# Reading a Binder Interface on CheW

The target is the chemotaxis protein CheW from a Bacillota bacterium.

Target sequence: MDITDIVKQPNGAEEDEEQVQQITFLVDTEEYGVDALQVKEIIRYLPSVKVPNAPEPILGVINFRGEVIPVVDLRRTFGLSPLQIDEFTVIVIAETEGKIFGMAVDRILDMVNVPLSKLNENSGTITKDDRKHLKTMVKINGRLILILDLNKLIAFDTDDLKSLENK

Starting binder: MDYYKLEGFLGKRSFAEELTEEEEEEALEELRSMIEEVKEEEKGASEESRRRLRALIIIAVIEFRLLVFRRRRRRRR

This is the structural model for those sequences.
């Protein structure tokens, strides 16, 4: 097994990365995914501090490594029944376009490889209320994974998010 | 093993940019050891404690995979 490594020169082993790692998690009964490059950390649920007049999807704010960040409740965002906190509830800390925020979800699930081409397709078959926050849907290993568009998910004015920090 | 210690360990490392290869190896080995300790505690735990430990193990495994993923990305040149 001579893997000197590989690189098999050009051989097929060098065809780079048509795969993108996704971190997946459960919200209610469906599996959602986000790009692993956008995920900073996964922590157990911490109660957030409520902020008056926050947009409804915002549970509140938490202190993450000395920085106050907003936490979005994905069940509220998708119009689902309230999140029931238990031992599996997590906050996925993510960053998009320089903005750091948390997503409260029912449970973390997996890391999966998704072909880049599938992530770049815009399917017109997304028909649920949450399609405005989705980039696409992919089927991997028999599982349907709803890929989130984090920019659409947190399309709040950045100043609004910062004033949530200033309680 | 306290789950805060495991989370604190992962949170103190700046996995995106600052770890040397040796620091990455040390972090992976320590995380693997912590996961094994929690798995052993699960074997003797009550049902309530087992559920909490299982939840911690799931998070730790995903964090382990994230660390490996970040290390591989950094090593590609």
């Amino acid at each position: 097994m001579d893997i000197t490594d590989i690189v098999k020169q050009p051989n097929g082993a060098e065809e780079d990365e048509e795969q993108v790692q996704q971190i997946t998690f459960l919200v209610d009964t469906e599996e959602y995914g986000v790009d692993a490059l956008q995920v900073k950390e996964i922590i157990r649920y911490l109660p957030s501090v409520k902020v008056p007049n926050a947009p409804e999807p915002i549970l509140g704010v938490i202190n993450f490594r000395g920085e106050v960040i907003p936490v979005v409740d994905l069940r509220r965002t998708f119009g689902l029944s309230p999140l029931q906190i238990d031992e599996f509830t997590v906050i996925v800390i993510a960053e998009t376009e320089g903005k750091i925020f948390g997503m409260a979800v029912d449970r973390i699930l997996d890391m999966v490889n998704v072909p880049l081409s599938k992530l770049n397709e815009n399917s017109g078959t997304i028909t649920k209320d949450d399609r405005k926050h989705l980039k696409t849907m992919v089927k991997i290993n028999g599982r349907l994974i709803l890929i989130l568009d984090l920019n659409k998910l947190i399309a709040f004015d950045t100043d609004d998010l910062k004033s949530l920090e200033n309680k | 093993m306290d789950y805060y210690k495991l989370e604190g360990f992962l949170g103190k490392r700046s996995f995106a940019e600052e770890l040397t290869e040796e620091e990455e190896e040390e972090a992976l080995e320590e995380l693997r050891s912590m996961i094994e300790e929690v798995k052993e505690e699960e074997k003797g735990a009550s049902e309530e404690s087992r559920r909490r430990l299982r939840a911690l193990i799931i998070i730790a495994v995903i964090e382990f995979r994230l660390l490996v993923f970040r290390r591989r990305r950094r090593r590609r040149r």

Every complex described here is a computer model, and every verdict on binding is calculated from such models, not measured in a laboratory.

## The first helix and the loop after it

Problem: The starting design is the first template. Its Arg13 lies in the loop after the binder's first helix and only grazes the target's Arg65. Is arginine 13 to threonine deleterious to binding of CheW?

Solution: No; it is predicted to be strongly advantageous, and the mutant becomes the template. Thr13 now makes a hydrogen bond through its backbone to the target's Arg65. Nearby, the binder's Glu7 rests on the target's Arg44, and Ala16 on its Lys40. A likely reason is charge: threonine removes a positive group from the neighborhood of a target arginine.

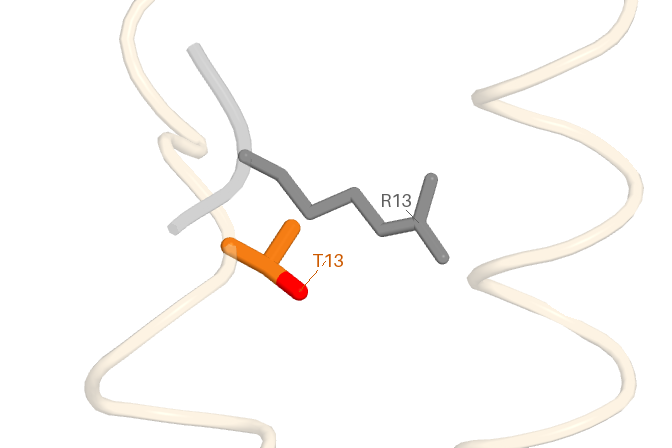
Arginine 13 to threonine, with the old binder laid onto the new pose, the old side chain gray and the new one orange; no target residue (these are blue in the close-ups) is near enough to be drawn. Only one of the repeated predictions is pictured each time, with dashes for its possible hydrogen bonds; the discussion ignores those that don't recur across predictions.

Problem: Two mutations now fall in the first helix: glycine 11 to leucine and lysine 12 to tyrosine. Gly11 gives the target's Arg65 a backbone hydrogen bond, while Lys12 scarcely meets that same arginine. What is the expected binding outcome?

Solution: Probably much diminished binding, so the template stands. Neither new side chain holds a steady contact with the target, and the backbone bonds from positions 11 and 13 to the target's Arg65 both disappear. Perhaps the bulkier residues disturb this close approach, but the pair cannot be separated.

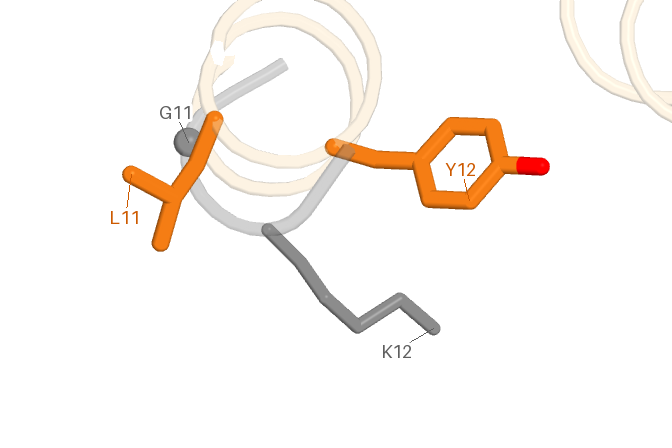
Glycine 11 to leucine and lysine 12 to tyrosine, with the old binder laid onto the new pose; no target residue is near enough to be drawn.

Problem: Ser14, in the same loop, lies against the target's Arg65. I only have budget for variants that improve binding. Does serine 14 to leucine qualify?

Solution: It doesn't; predicted binding goes down sharply, and the template is kept. Leu14 touches the target's Glu41 and Arg65, yet Thr13 loses its backbone bond to that arginine. Leucine probably suits the spot poorly because it is nonpolar and offers nothing to two charged neighbors.

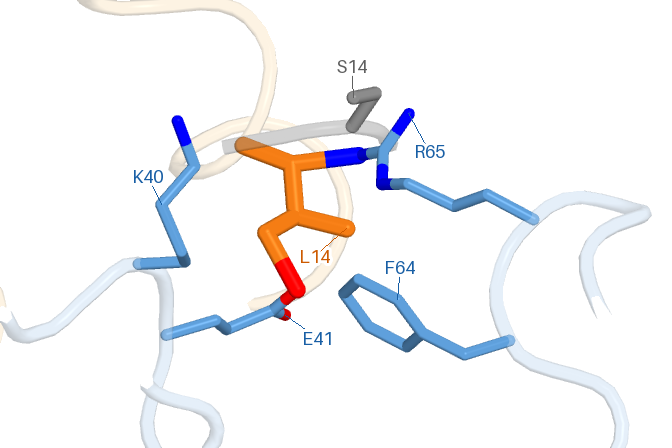
Serine 14 to leucine, near the target's Lys40, Glu41, Phe64 and Arg65.

## The loop and the third helix together

Problem: This mutant joins serine 14 to aspartate, in the loop, with alanine 55 to glycine, in the third helix. Ser14 touches the target's Arg65; Ala55 rests on its Glu87 and Phe88. We would like to know, if possible, whether the variant should be considered a downgrade from the template.

Solution: Yes, a marked downgrade by prediction, and it is not carried forward. The model gives no trustworthy placement for either new residue, so there are no contacts to reason from. Nor can the loss be assigned to one mutation.

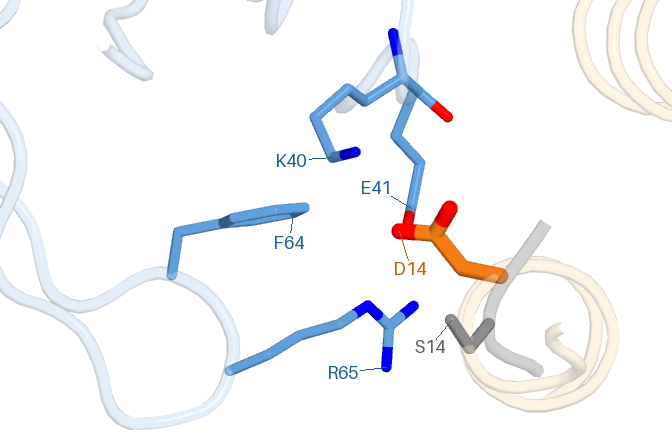
Serine 14 to aspartate, with the variant laid onto the earlier design's pose, near the target's Lys40, Glu41, Phe64 and Arg65.

Problem: Serine 14 to aspartate returns, now beside isoleucine 58 to glutamate in the third helix. Ile58 packs against the target's Phe88 and Ile108. Is this pair deleterious to binding of the target?

Solution: No; it is predicted to be advantageous, by a clear margin, and the mutant is the new template. Asp14 forms a salt bridge with the target's Arg65, although it also sits near Glu41, a like charge. Glu58 keeps contact with the target's Phe88 and forms a salt bridge with its Arg107. Opposite charges meeting at both sites is the likely reason, with the credit shared.

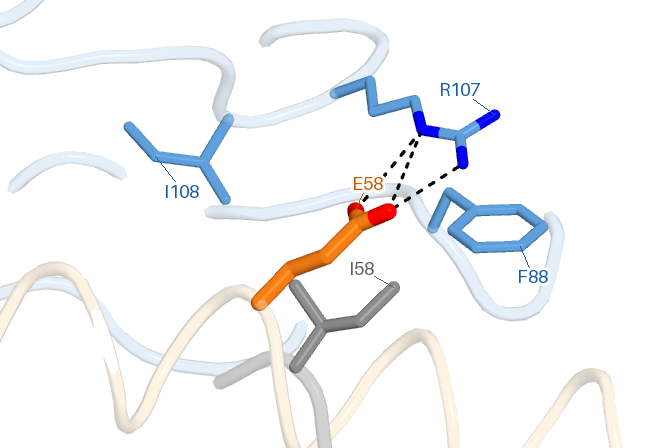
Isoleucine 58 to glutamate, near the target's Phe88, Arg107 and Ile108.

Problem: From this template, glycine 11 to aspartate in the first helix is paired with alanine 55 to glycine in the third. Gly11 has its backbone bond to the target's Arg65, and Ala55 its packing on Glu87 and Phe88. What is the expected binding outcome?

Solution: Probably much diminished binding; the template is unchanged. Asp11 finds no lasting partner on the target, and Gly55 is left with only slight contact where alanine packed. Thr13's backbone bond goes too. Glycine has no side chain to fill the space, which may contribute, but the two mutations were not tested apart.

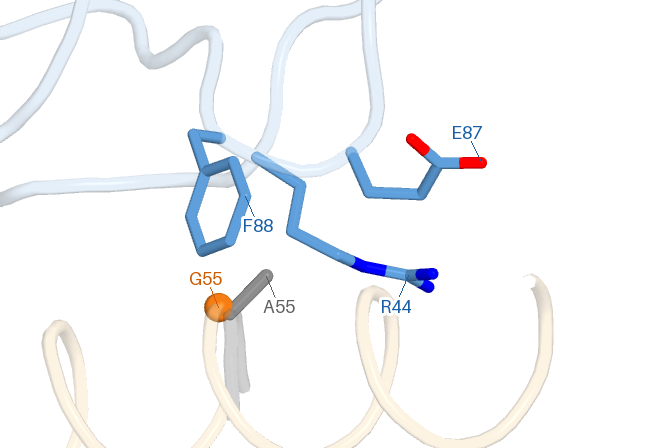
Alanine 55 to glycine, near the target's Arg44, Glu87 and Phe88.

## Along the third helix

Problem: Glu58 in the template packs on the target's Phe88 and pairs with its Arg107. I only have budget for variants that improve binding. Does glutamate 58 to leucine qualify?

Solution: It doesn't; predicted binding goes down by a large step, and glutamate stays. Leu58 still packs on the target's Arg107 and Ile108, but it carries no charge, so the salt bridge is gone. That loss is the probable reason. Contacts also slip further off, at Thr13, Asp14 and Arg54.

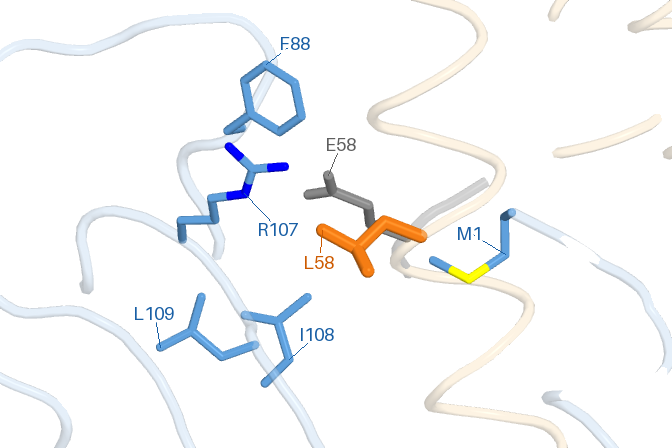
Glutamate 58 to leucine, near the target's Met1, Phe88, Arg107, Ile108 and Leu109.

Problem: One turn further along, Ile62 packs on the target's Ile108 and Asp110. Should isoleucine 62 to alanine be considered a downgrade from the template?

Solution: Yes, a large downgrade by prediction, and the template holds. Ala62 touches the target's Ile42 and Ile108, but it is much smaller and presumably fills less of this nonpolar site. The neighboring Ile59 loses its contact with the target's Ile42, and the binder's Arg65 its side-chain hydrogen bond to the backbone of Met111.

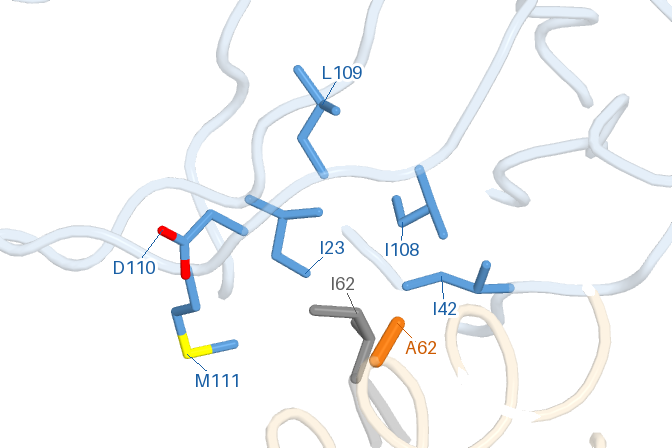
Isoleucine 62 to alanine, near the target's Ile23, Ile42, Ile108, Leu109, Asp110 and Met111.

## The second helix and the third

Problem: Arg32, in the binder's second helix, makes only marginal contact with the target's Ile3 and Thr4. Arg54, in the third, packs on Phe88. Is arginine 32 to aspartate with arginine 54 to isoleucine deleterious to binding of the target?

Solution: Yes, strongly deleterious by prediction; neither mutation is kept. Asp32 has no steady contact, while Ile54 still packs on the target's Phe88. The loop loses Thr13's backbone bond and Asp14's packing on the target's Arg65. These contacts do not show which mutation does the harm.

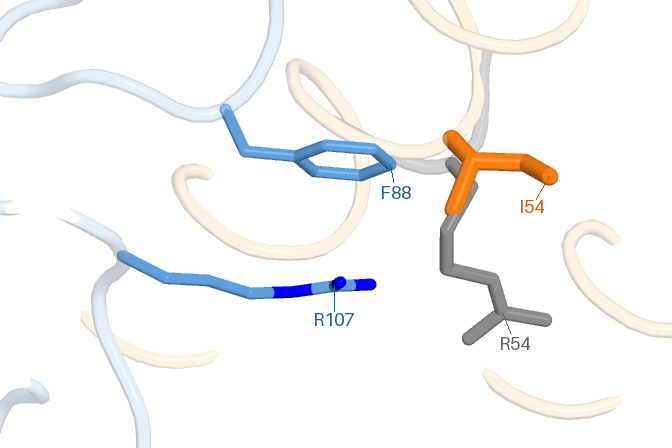
Arginine 54 to isoleucine, near the target's Phe88 and Arg107.

Problem: Two third-helix mutations come together: leucine 56 to alanine and isoleucine 59 to leucine. Leu56 hardly reaches the target's Arg44, whereas Ile59 packs on Ile42, Arg44 and Val90. What is the expected binding outcome?

Solution: Probably much diminished binding, leaving the template in place. Ala56 touches nothing steadily. Leu59 keeps the target's Ile42 and Arg44, gains Ile43 and gives up Val90. The contacts at these two positions change too little to account for so large a drop, and the pair alone cannot say which mutation matters.

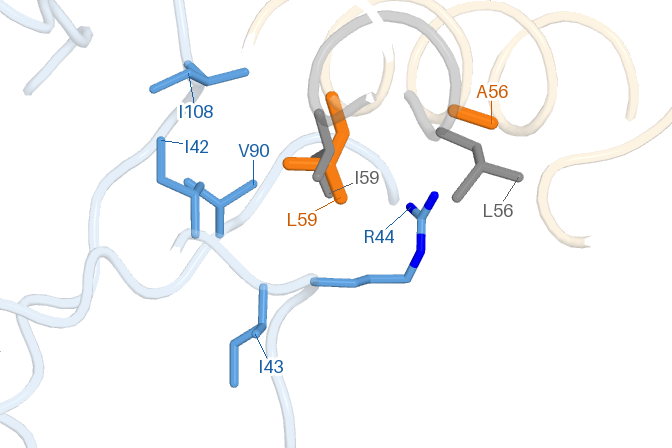
Isoleucine 59 to leucine and leucine 56 to alanine, near the target's Ile42, Ile43, Arg44, Val90 and Ile108.

Problem: Now isoleucine 59 to leucine stands alone, with the same starting contacts on the target's Ile42, Arg44 and Val90. I only have budget for variants that improve binding. Does it qualify?

Solution: It doesn't; predicted binding goes down sharply, and Ile59 remains. This mutation is therefore enough by itself to spoil the prediction. Leu59 again trades the target's Val90 for Ile43, and the binder's Leu66 loses its packing on Ile23 and Met111. The two side chains match in size and polarity, so their different branching may matter.

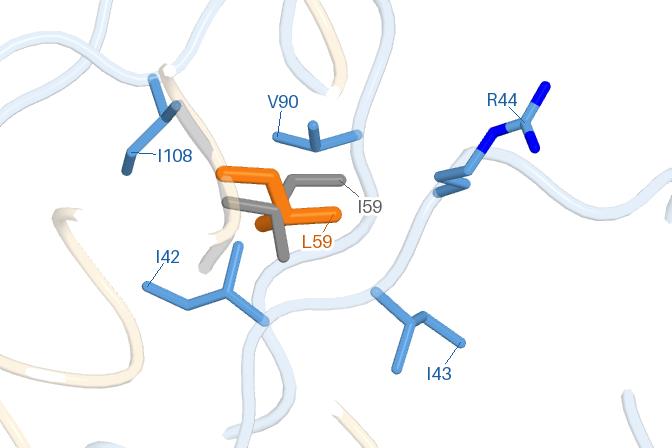
Isoleucine 59 to leucine, near the target's Ile42, Ile43, Arg44, Val90 and Ile108.

Problem: Leucine 10 to lysine, in the first helix, joins phenylalanine 69 to aspartate, in the third. Leu10 barely meets the target's Glu41 and Arg65; Phe69 packs on Gln21, Ala36, Leu37 and Met111. Is the variant a downgrade from the template?

Solution: Yes, a large downgrade by prediction, and it is set aside. Lys10 gains a salt bridge with the target's Glu41, but Asp69 keeps only Gln21 and Met111. A charged acid is a poor match for a largely nonpolar patch, which may outweigh the new bridge, though neither mutation was tried alone.

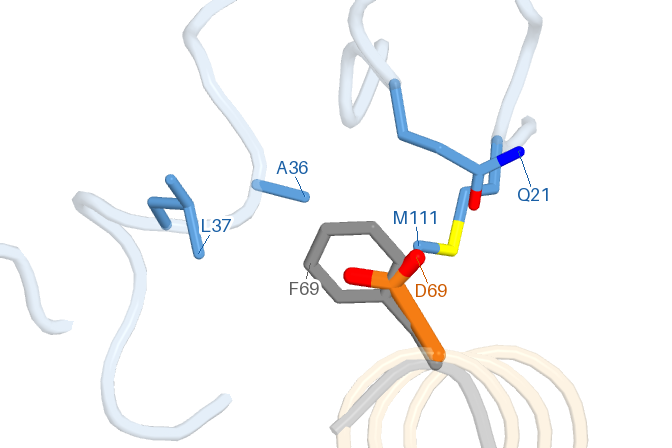
Phenylalanine 69 to aspartate, near the target's Gln21, Ala36, Leu37 and Met111.

Problem: Arginine 32 to aspartate is now tested on its own, in the second helix, where Arg32 only brushes the target's Ile3 and Thr4. Is it deleterious to binding of the target?

Solution: Yes, strongly deleterious by prediction, so Arg32 is retained. Asp32 has no steady contact, and the distant loop again loses its hold on the target's Arg65. The mutation reverses a charge near the target's Asp2, which may be unfavorable, but so slight an original contact does not explain a fall this large.

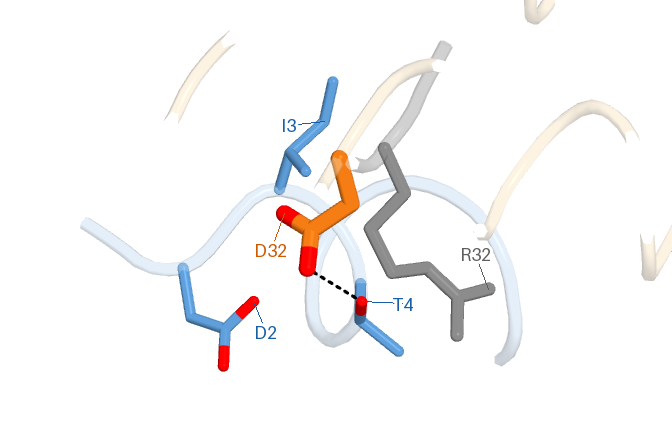
Arginine 32 to aspartate, with the old binder laid onto the new pose, near the target's Asp2, Ile3 and Thr4.

## The outer turns of the third helix

Problem: Arginine 54 to isoleucine is combined with leucine 56 to tryptophan. Arg54 packs on the target's Phe88, and Leu56 scarcely touches its Arg44. What is the expected binding outcome?

Solution: Probably much diminished binding; the template is kept. Ile54 still packs on the target's Phe88, and Trp56 now packs on Arg44, so contacts at the mutated sites look preserved or even fuller. The loop's contacts with the target's Arg65 weaken once more, but why is not clear.

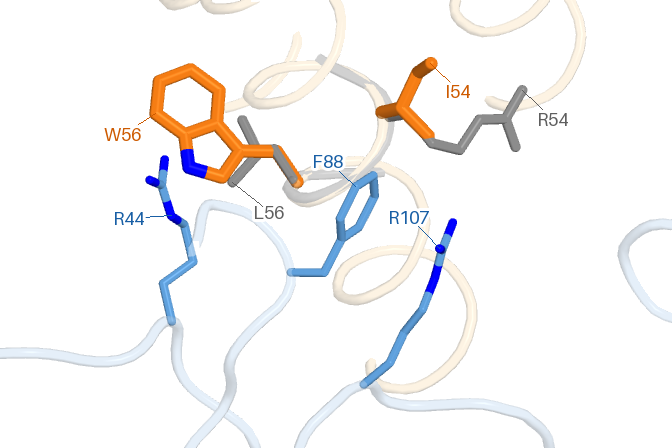
Arginine 54 to isoleucine and leucine 56 to tryptophan, near the target's Arg44, Phe88 and Arg107.

Problem: Arg51 forms salt bridges with the target's Asp86 and Glu87 and packs on Phe88, which Arg54 also touches. I only have budget for variants that improve binding. Does arginine 51 to phenylalanine with arginine 54 to tryptophan qualify?

Solution: It doesn't; predicted binding goes down by a wide margin, and both arginines stay. Phe51 packs on the target's Phe88 but cannot pair with the acids, and Trp54 makes no steady contact. Losing positive charge opposite two acids is a plausible cause, though the pair remains unresolved.

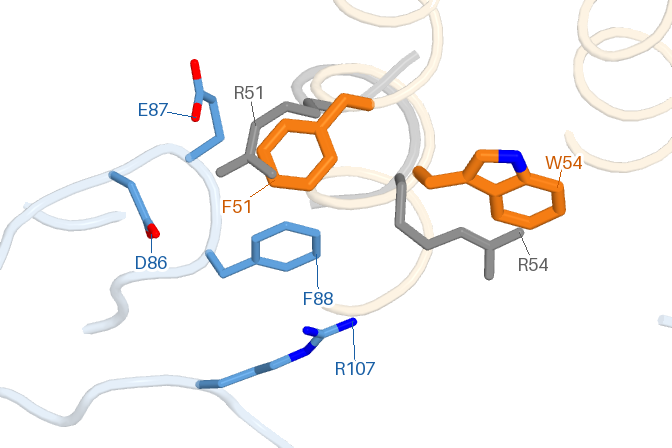
Arginine 51 to phenylalanine and arginine 54 to tryptophan, near the target's Asp86, Glu87, Phe88 and Arg107.

## The loop and position 58

Problem: Aspartate 14 to serine is paired with glutamate 58 to leucine. Asp14 bridges to the target's Arg65, and Glu58 to its Arg107. Is the variant a downgrade from the template?

Solution: Yes, a large downgrade by prediction, and it is dropped. Ser14 makes a backbone hydrogen bond to the target's Arg65, while Leu58 packs on Ile108 and Leu109. Both salt bridges are lost, which likely hurts. Leucine at 58 already fails alone, and serine at 14 does not rescue it.

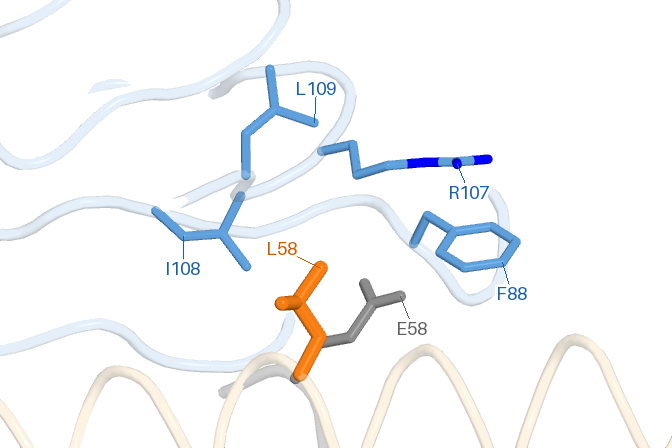
Glutamate 58 to leucine, near the target's Phe88, Arg107, Ile108 and Leu109.

Problem: Last at this position comes glutamate 58 to valine, replacing the residue that packs on the target's Phe88 and pairs with Arg107. Is it deleterious to binding of the target?

Solution: Yes, strongly deleterious by prediction; Glu58 is kept. Valine's position is not modelled reliably, so its contacts cannot be read. Having no charge, it could not pair with the target's Arg107, which is consistent with the result for leucine.

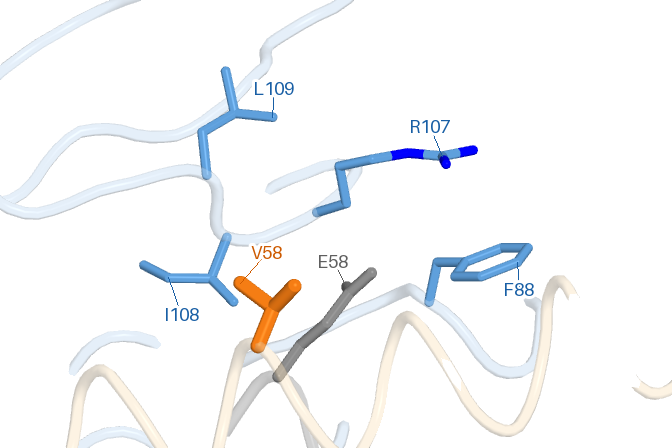
Glutamate 58 to valine, near the target's Phe88, Arg107, Ile108 and Leu109.

## What CheW wants from a binder

The best design overall is the mutant that brought in Asp14 and Glu58 on top of Thr13. It is predicted to be far better than the starting design.

Best design: MDYYKLEGFLGKTDFAEELTEEEEEEALEELRSMIEEVKEEEKGASEESRRRLRALIEIAVIEFRLLVFRRRRRRRR

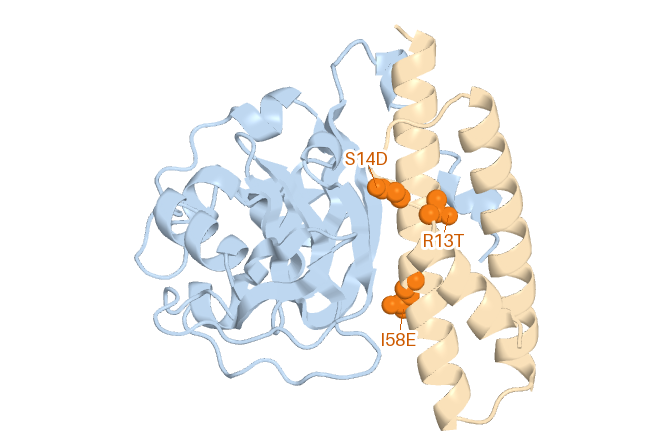
The whole final complex, with the target pale blue, the binder pale orange, and the side chains that differ from the start shown as orange spheres.

The predictions favor a third helix that sets nonpolar residues against the target's strands and charged ones against its charged rim. Ile59 and Ile62 serve the nonpolar part, and each fails when changed alone, to leucine and alanine respectively. Shape and size both seem to count there. Phe69 probably belongs to the same group, but its one replacement, aspartate, came with a second mutation.

At position 58 the predictions favor an acid facing the target's Arg107: leucine and valine each fall far behind glutamate in this template. Arg51 suits the acids Asp86 and Glu87, though it was only changed together with Arg54. Small Ala55 looks preferable to glycine, again only from pairs.

The loop should stay close to the target's Arg65. Threonine at 13 is favored over arginine, and leucine at 14 is disfavored. Aspartate at 14 appears in the best design but also in a failed pair, so its own share is uncertain. Gly11 is best left alone, on paired evidence. Thr13's backbone bond to Arg65 is missing from every failed mutant whose contacts can be read, whether as cause or as symptom.

Avoid, then, uncharged residues opposite the target's Arg107, trimmed side chains over its nonpolar strands, and aspartate at position 32, which fails alone for reasons its contacts leave open. New contacts are not enough by themselves: several mutants gain some and are still predicted to bind much less well.